The target is the nucleoside diphosphate kinase regulator from Gilvimarinus, or possibly one domain of it.

Target sequence: MAVKKPKIVVSQDVYETLCRMIDARDGDPAAELLLDELERAKRVKPGKLPRDVVTVNSKVTFVVQSTSKSYTYQLVYPQHVSGNAQALSVFSPAGSALLGLSPGQSIDWPVKSGQSSVIEVTTVEPPEKG

The starting binder is a helical minibinder of 85 residues: SREERIIDKFANKLIYEVKANLKNLSVEIALKILRMVVKKMRKEGVSEKLIREILKEFLLRADMFFNEKVVKILEKALKEFYKEQ

Modelled complex:
């Protein structure tokens, strides 16, 4: 059975912003993978994105099943990583994996130290403008 | 627990230092980061057993934040760090 992220839902404004950033990162494998996800995504108008779907500026709590440890990070655009220790770039491995998930959803996330792990989203705090 | 808070404190400090040096990161710079933070752990009385747990958690978090190239640099630096001990 293929390990594949499900089709995600993104708002049109986030879609457009990420596409511009991907264009500026020509040759970046992380950007290419994110583009593949965005091309398959359902796009909705700003304000129509379900409030419990992970998007940029969401605060996401997730559990790594192998360790049962919980982590809470804010998903951000790359330029907003600096100065925030709890910020997770949307282009980072975990950030791109979390984008578009909702509480209760899981995804296999390969740990580069030779083990894979399942992460499960437990809560999503939407961006304040929500 | 108190041990979990210590682990979180120093794992976060290691991630922060890698982020601050990301543009120019090398095995030698990563090794300098490891030496600096472990020296601080020892000065604060953190046990050698707990230091190993902190470094393990650091690598787990590193997989979340950094691409494969960066993680490989950190793993190599950690191997070199342990050879020095």
């Amino acid at each position: 059975m293929a390990v594949k992220k499900p089709k995600i839902v993104v708002s049109q404004d986030v879609y457009e912003t990420l596409c511009r950033m991907i264009d500026a990162r020509d040759g970046d494998p992380a950007a290419e993978l994110l583009l593949d996800e965005l091309e398959r995504a359902k796009r909705v108008k700003p304000g129509k994105l379900p409030r419990d779907v992970v998007t940029v500026n969401s605060k996401v709590t997730f559990v790594v099943q192998s360790t049962s440890k919980s982590y809470t990070y804010q998903l951000v655009y790359p330029q907003h990583v600096s100065g925030n220790a709890q910020a997770l770039s949307v282009f980072s491995p975990a950030g791109s994996a979390l984008l578009g998930l909702s509480p209760g959803q899981s995804i296999d996330w390969p740990v580069k130290s030779g083990q894979s792990s399942v992460i499960e989203v437990t809560t999503v705090e939407p961006p304040e403008k929500g | 627990s108190r041990e979990e808070r210590i682990i979180d404190k120093f794992a976060n400090k290691l991630i922060y230092e890698v982020k601050a040096n990301l543009k120019n990161l090398s095995v030698e710079i990563a090794l300098k980061i490891l030496r600096m933070v472990v020296k601080k752990m020892r000065k604060e009385g953190v046990s050698e057993k707990l230091i190993r747990e902190i470094l393990k958690e650091f690598l787990l978090r590193a997989d979340m934040f950094f691409n494969e190239k960066v993680v490989k640099i950190l793993e190599k630096a950690l191997k070199e760090f342990y050879k020095e001990q």

The site on the target includes strand residues F62, V64, K69, Y71, Y73, L88 and W109, a mostly loop stretch from V81 to Q86, and helical P93 and A94. All structures and outcomes here come from computation, not measurement. Each mutant is made from, and compared with, the best design so far, called the incumbent.

## Mutant 1: M64R

Problem: Is M64R predicted to be tolerated without loss of affinity?

Solution: No, predicted affinity falls sharply. In the binder's third helix, M64 packs against target F62, Y71, A94 and W109, and forms a backbone hydrogen bond with A94. With arginine, no reliable pose emerges. A charge is probably costly to bury among these largely nonpolar side chains.

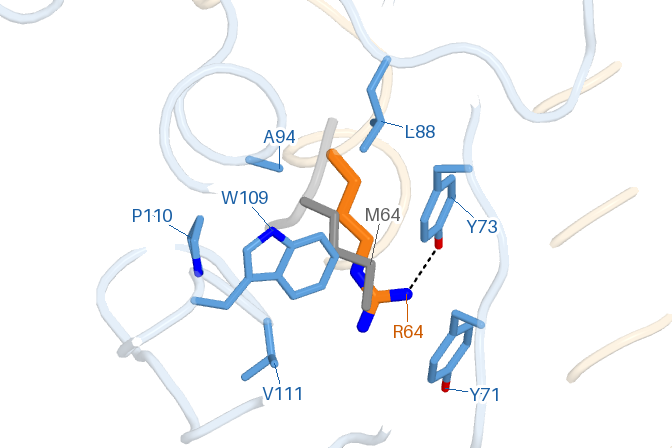
M64R near target Y71, A94 and W109, with the old side chain gray, the new one orange and target residues blue. Here and below, any dashes link polar atoms that lie close in one sampled model; the text follows the consensus of the predictions, so the two can differ.

## Mutant 2: R61V

Problem: How does R61V fare against the incumbent in the prediction?

Solution: About equally, so the incumbent stays. Binder R61, also in the third helix, rests on target Y71, and valine does likewise. Elsewhere, target K69 gains a salt bridge with binder D8 and packing with binder E57. Arginine's charge appears dispensable.

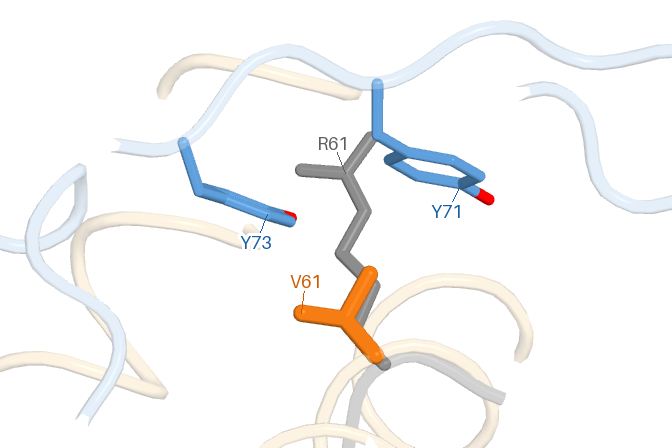
R61V beside target Y71 and Y73.

## Mutant 3: R61S

Problem: How would you describe the expected impact of R61S on binding?

Solution: Strongly negative. Where arginine lay against target Y71, serine leaves the complex without a dependable model. Valine and the stem of arginine both offer hydrocarbon to that ring, whereas small, polar serine may offer too little.

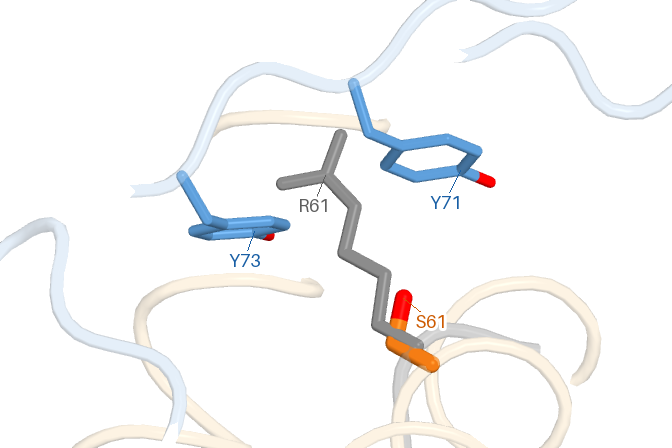
R61S with target Y71 and Y73.

## Mutant 4: F65Y

Problem: Does modelled affinity hold up under F65Y?

Solution: No, it drops steeply. Binder F65, in the third helix, packs against target Y73 and L88. Tyrosine adds only a hydroxyl, yet the binder's placement becomes uncertain. That group may be too polar or take up too much room.

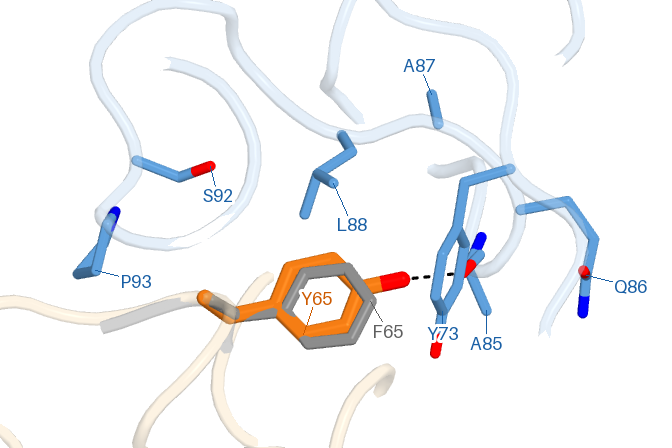
F65Y near target Y73, A87 and L88.

## Mutant 5: K19Q

Problem: How is K19Q predicted to compare with the incumbent?

Solution: It fares better and becomes the incumbent. In the binder's first helix, K19 hydrogen bonds to the backbone of target A87. Glutamine gives up that bond and only grazes target V81, N84, A85 and A87. The contacts do not explain the gain, though a neutral side chain may be cheaper to shield from water.

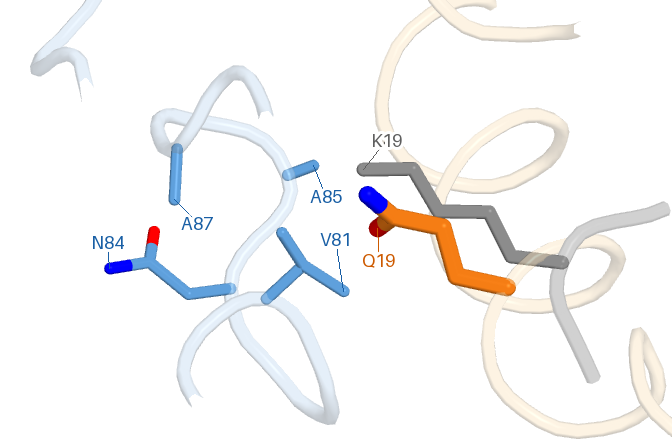
K19Q beside target V81, N84, A85 and A87.

## Mutant 6: F65E

Problem: What impact is F65E expected to have on binding?

Solution: Negative, most likely. Glutamate keeps phenylalanine's contact with target L88 but loses the one with Y73. A carboxylate seems a poor substitute for a nonpolar ring on this patch.

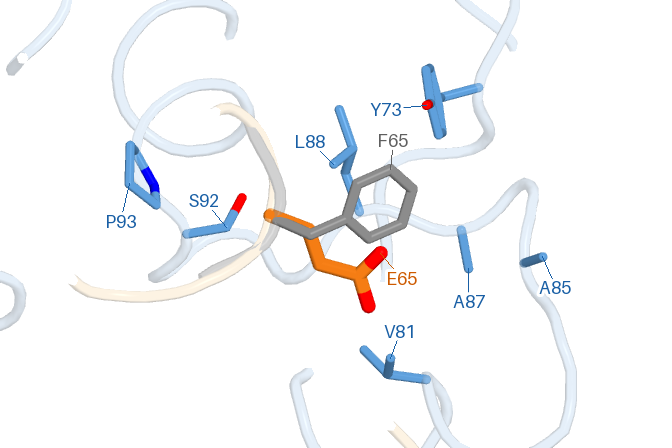
F65E near target Y73 and L88.

## Mutant 7: M64L

Problem: Is M64L tolerated without loss of predicted affinity?

Solution: Yes, and predicted affinity even improves, so M64L joins K19Q in the incumbent. Leucine keeps methionine's packing on target F62, Y71, A94 and W109 and the backbone bond to A94, though a backbone bond to S92 disappears. Binder N12 leaves target A85 and, along with R61, gains a hydrogen bond to target Y73, while binder Y16 picks up A85. Leucine is less flexible than methionine and may fill the pocket at less cost.

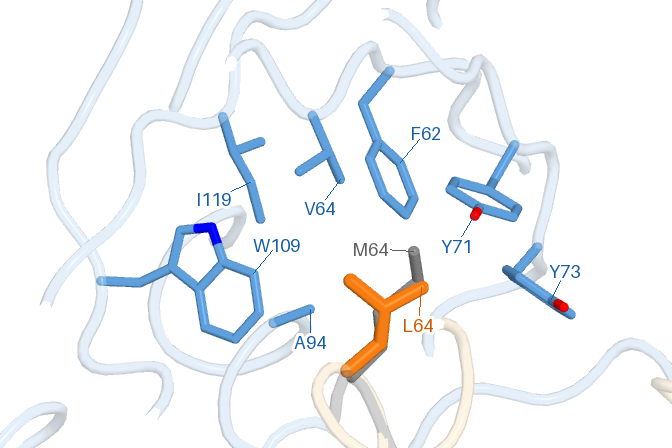
M64L among target F62, Y71, A94 and W109.

## Mutant 8: F65Y

Problem: With K19Q+M64L in place, how does F65Y fare in the prediction?

Solution: Far worse than the incumbent. Tyrosine retains the packing on target Y73 and L88 and adds hydrogen bonds to the backbone of A85 and A87. However, binder N12 and R61 both lose their bonds to target Y73. Accommodating the hydroxyl may disturb the surrounding interface, so new hydrogen bonds need not mean a better design.

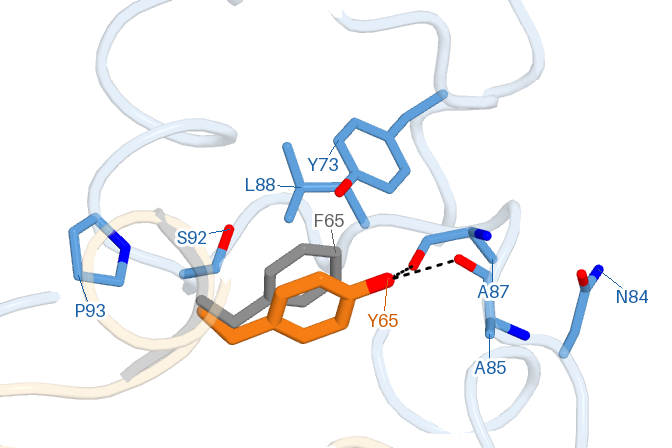
F65Y with target Y73, A85, A87 and L88.

## Mutant 9: F65L

Problem: How would you describe the computed effect of F65L on binding?

Solution: Probably negligible, and F65 stays. Leucine packs on target Y73 and L88, as phenylalanine does. Binder N12 and I15 gain contact with target A85, and N12 bonds to Q86, while binder D63 leaves target V111. The N12 and R61 bonds to target Y73 vanish here too, so their loss alone cannot explain the tyrosine result. Nonpolar character seems to matter more than aromaticity.

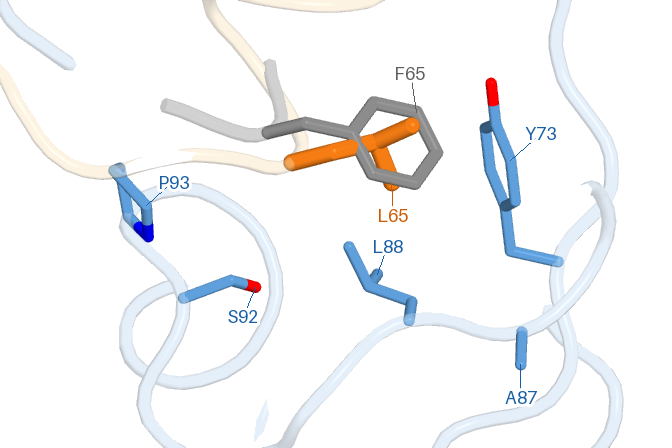
F65L beside target Y73 and L88.

## Mutant 10: L64Y

Problem: Can the binder take L64Y without losing predicted affinity?

Solution: No, the predicted loss is large. Tyrosine keeps target Y71, W109 and the backbone bond to A94, but trades packing on F62 and A94 for target V64. Binder D63 also loses target V111, and binder E68 loses S113. The ring is probably too bulky to sit where leucine does.

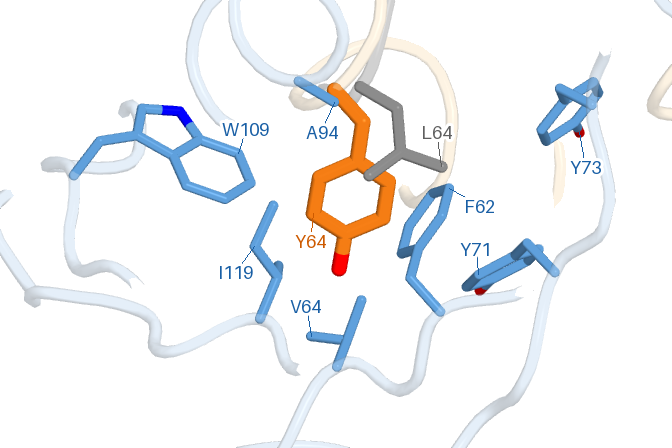
L64Y among target F62, V64, Y71, A94 and W109.

## Mutant 11: Y16I

Problem: How does the modelled Y16I mutant compare with the incumbent?

Solution: It fares about equally and is not kept. Y16, in the binder's first helix, lies against target G83, N84 and A85 and hydrogen bonds to the G83 backbone. Isoleucine keeps only the packing on G83 and A85. Binder N12 gains target A85, while N12 and R61 lose their bonds to target Y73. Tyrosine's hydrogen bond appears optional.

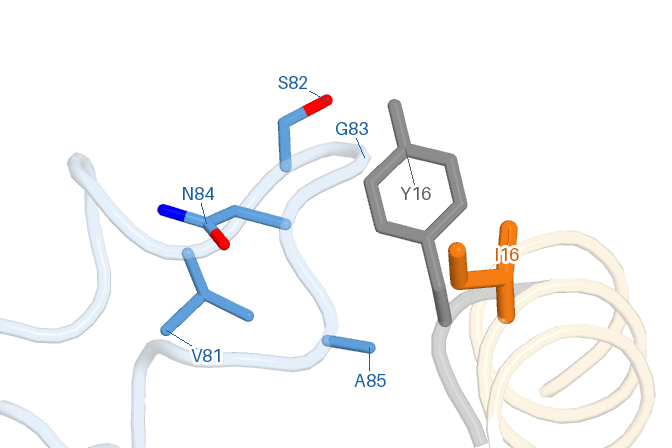
Y16I beside target G83, N84 and A85.

## Mutant 12: Y16H

Problem: What is the predicted impact of Y16H on binding?

Solution: Negligible, most likely, so Y16 remains. Histidine touches target S82 and G83, giving up N84, A85 and the hydrogen bond. With three quite different side chains performing alike, this loop seems undemanding.

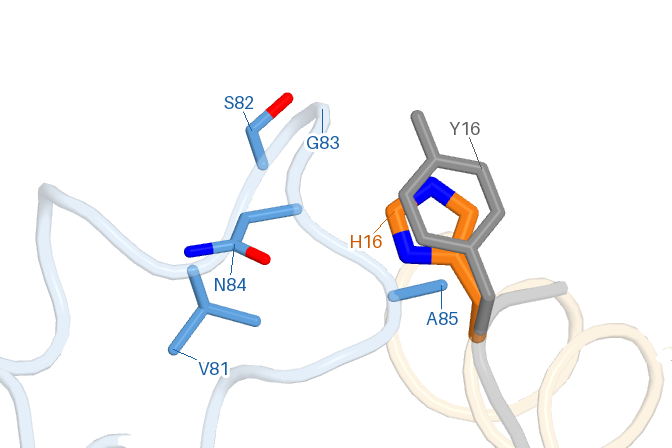
Y16H near target S82 and G83.

## Mutant 13: R61H

Problem: Is affinity expected to survive R61H?

Solution: No, it is predicted to fall heavily. Arginine packs on target Y71 and now also bonds to Y73. Histidine instead contacts target V64, T67, K69 and Y71, with hydrogen bonds to T67 and Y71. Despite some gains elsewhere, binder L64 loses target F62, L60 loses K69, and E57 loses its bond to Y71. The polar ring seems to shift the binder, unsettling the packing at position 64.

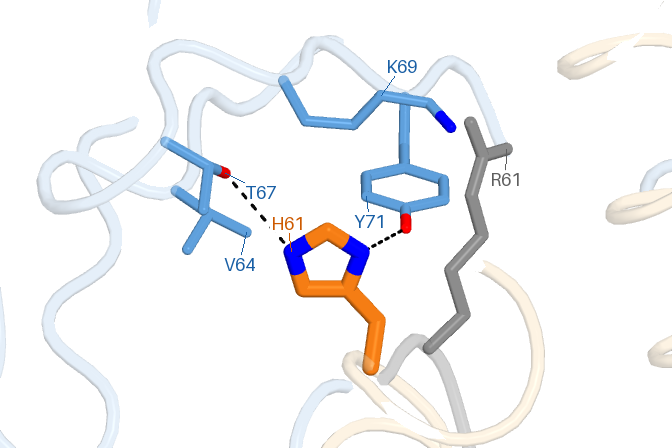
R61H with target V64, T67, K69 and Y71, the old binder overlaid on the new pose.

## Mutant 14: E57D

Problem: Briefly, how is E57D predicted to fare against the incumbent?

Solution: About equally, and E57 stays. This glutamate in the binder's third helix forms a salt bridge with target K69, packs against it and hydrogen bonds to Y71. The shorter aspartate keeps only the salt bridge, which suggests the other contacts add little.

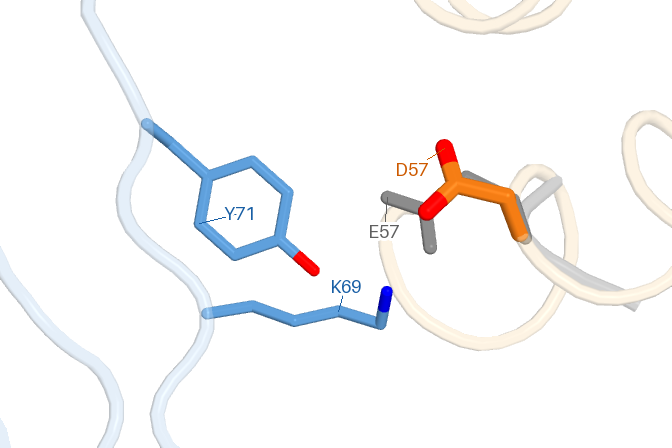
E57D beside target K69 and Y71.

## Mutant 15: D63L

Problem: How would you describe the modelled influence of D63L on binding?

Solution: Probably negligible, so it is not carried forward. Aspartate and leucine at this third-helix position both touch target V111, while binder E75 loses its salt bridge to target K112. Added hydrophobicity brings no net benefit, perhaps because the position lies at the rim.

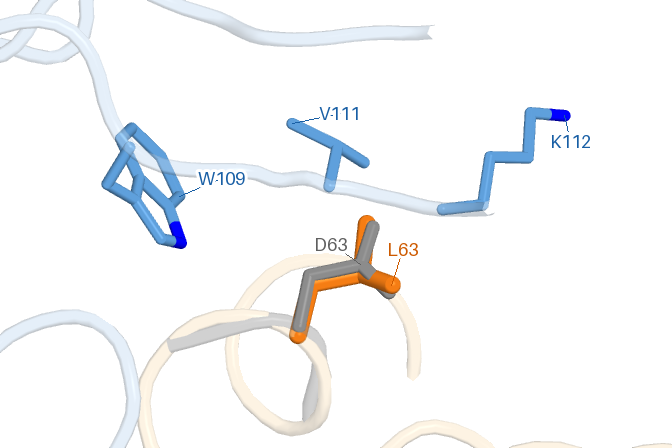
D63L near target W109, V111 and K112.

## Mutant 16: L60F

Problem: Is L60F tolerated without a predicted loss of affinity?

Solution: No, affinity is predicted to fall. L60, in the binder's third helix, packs on target K69, whereas phenylalanine reaches target V64, T67 and Y71. Binder L64 loses target Y71, D63 loses V111, and E68 loses its bond to the S113 backbone. The larger ring may crowd its neighbours out of position.

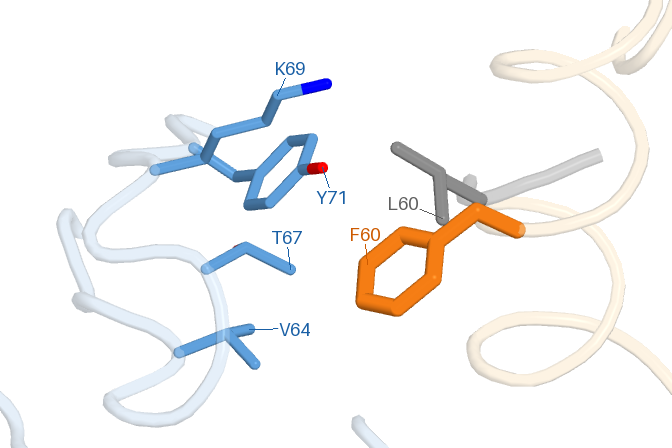
L60F among target V64, T67, K69 and Y71.

## What the target wants

The best design is K19Q+M64L, which is predicted to bind far better than the start, with a confidently modelled interface.

Final sequence: SREERIIDKFANKLIYEVQANLKNLSVEIALKILRMVVKKMRKEGVSEKLIREILKEFLLRADLFFNEKVVKILEKALKEFYKEQ

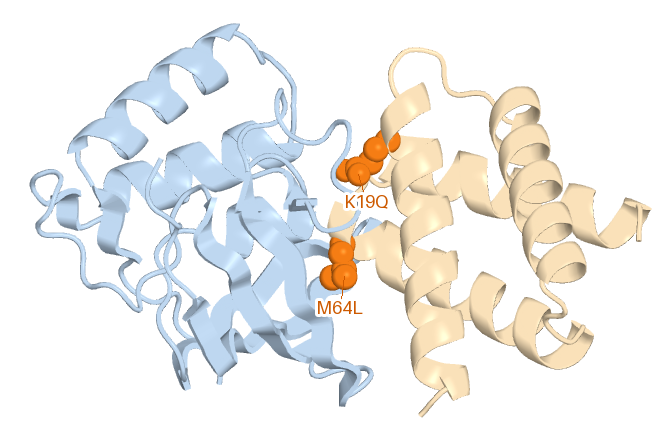
The final complex, with the target pale blue, the binder pale orange and the changed side chains as orange spheres.

The predictions favor an interface carried by nonpolar packing from the binder's third helix. Position 64 does best with leucine against target F62, Y71, A94 and W109. Position 65 suits phenylalanine or leucine against target Y73 and L88. Position 61 accepts arginine or valine on target Y71, and position 60 prefers leucine to phenylalanine.

Around that core, the predictions favor glutamine over lysine at binder position 19, accept either acidic residue at 57 opposite target K69, and allow some freedom at 16 and 63. They disfavor charge or tyrosine at 64 and 65, and serine or histidine at 61, even when the replacement makes new hydrogen bonds.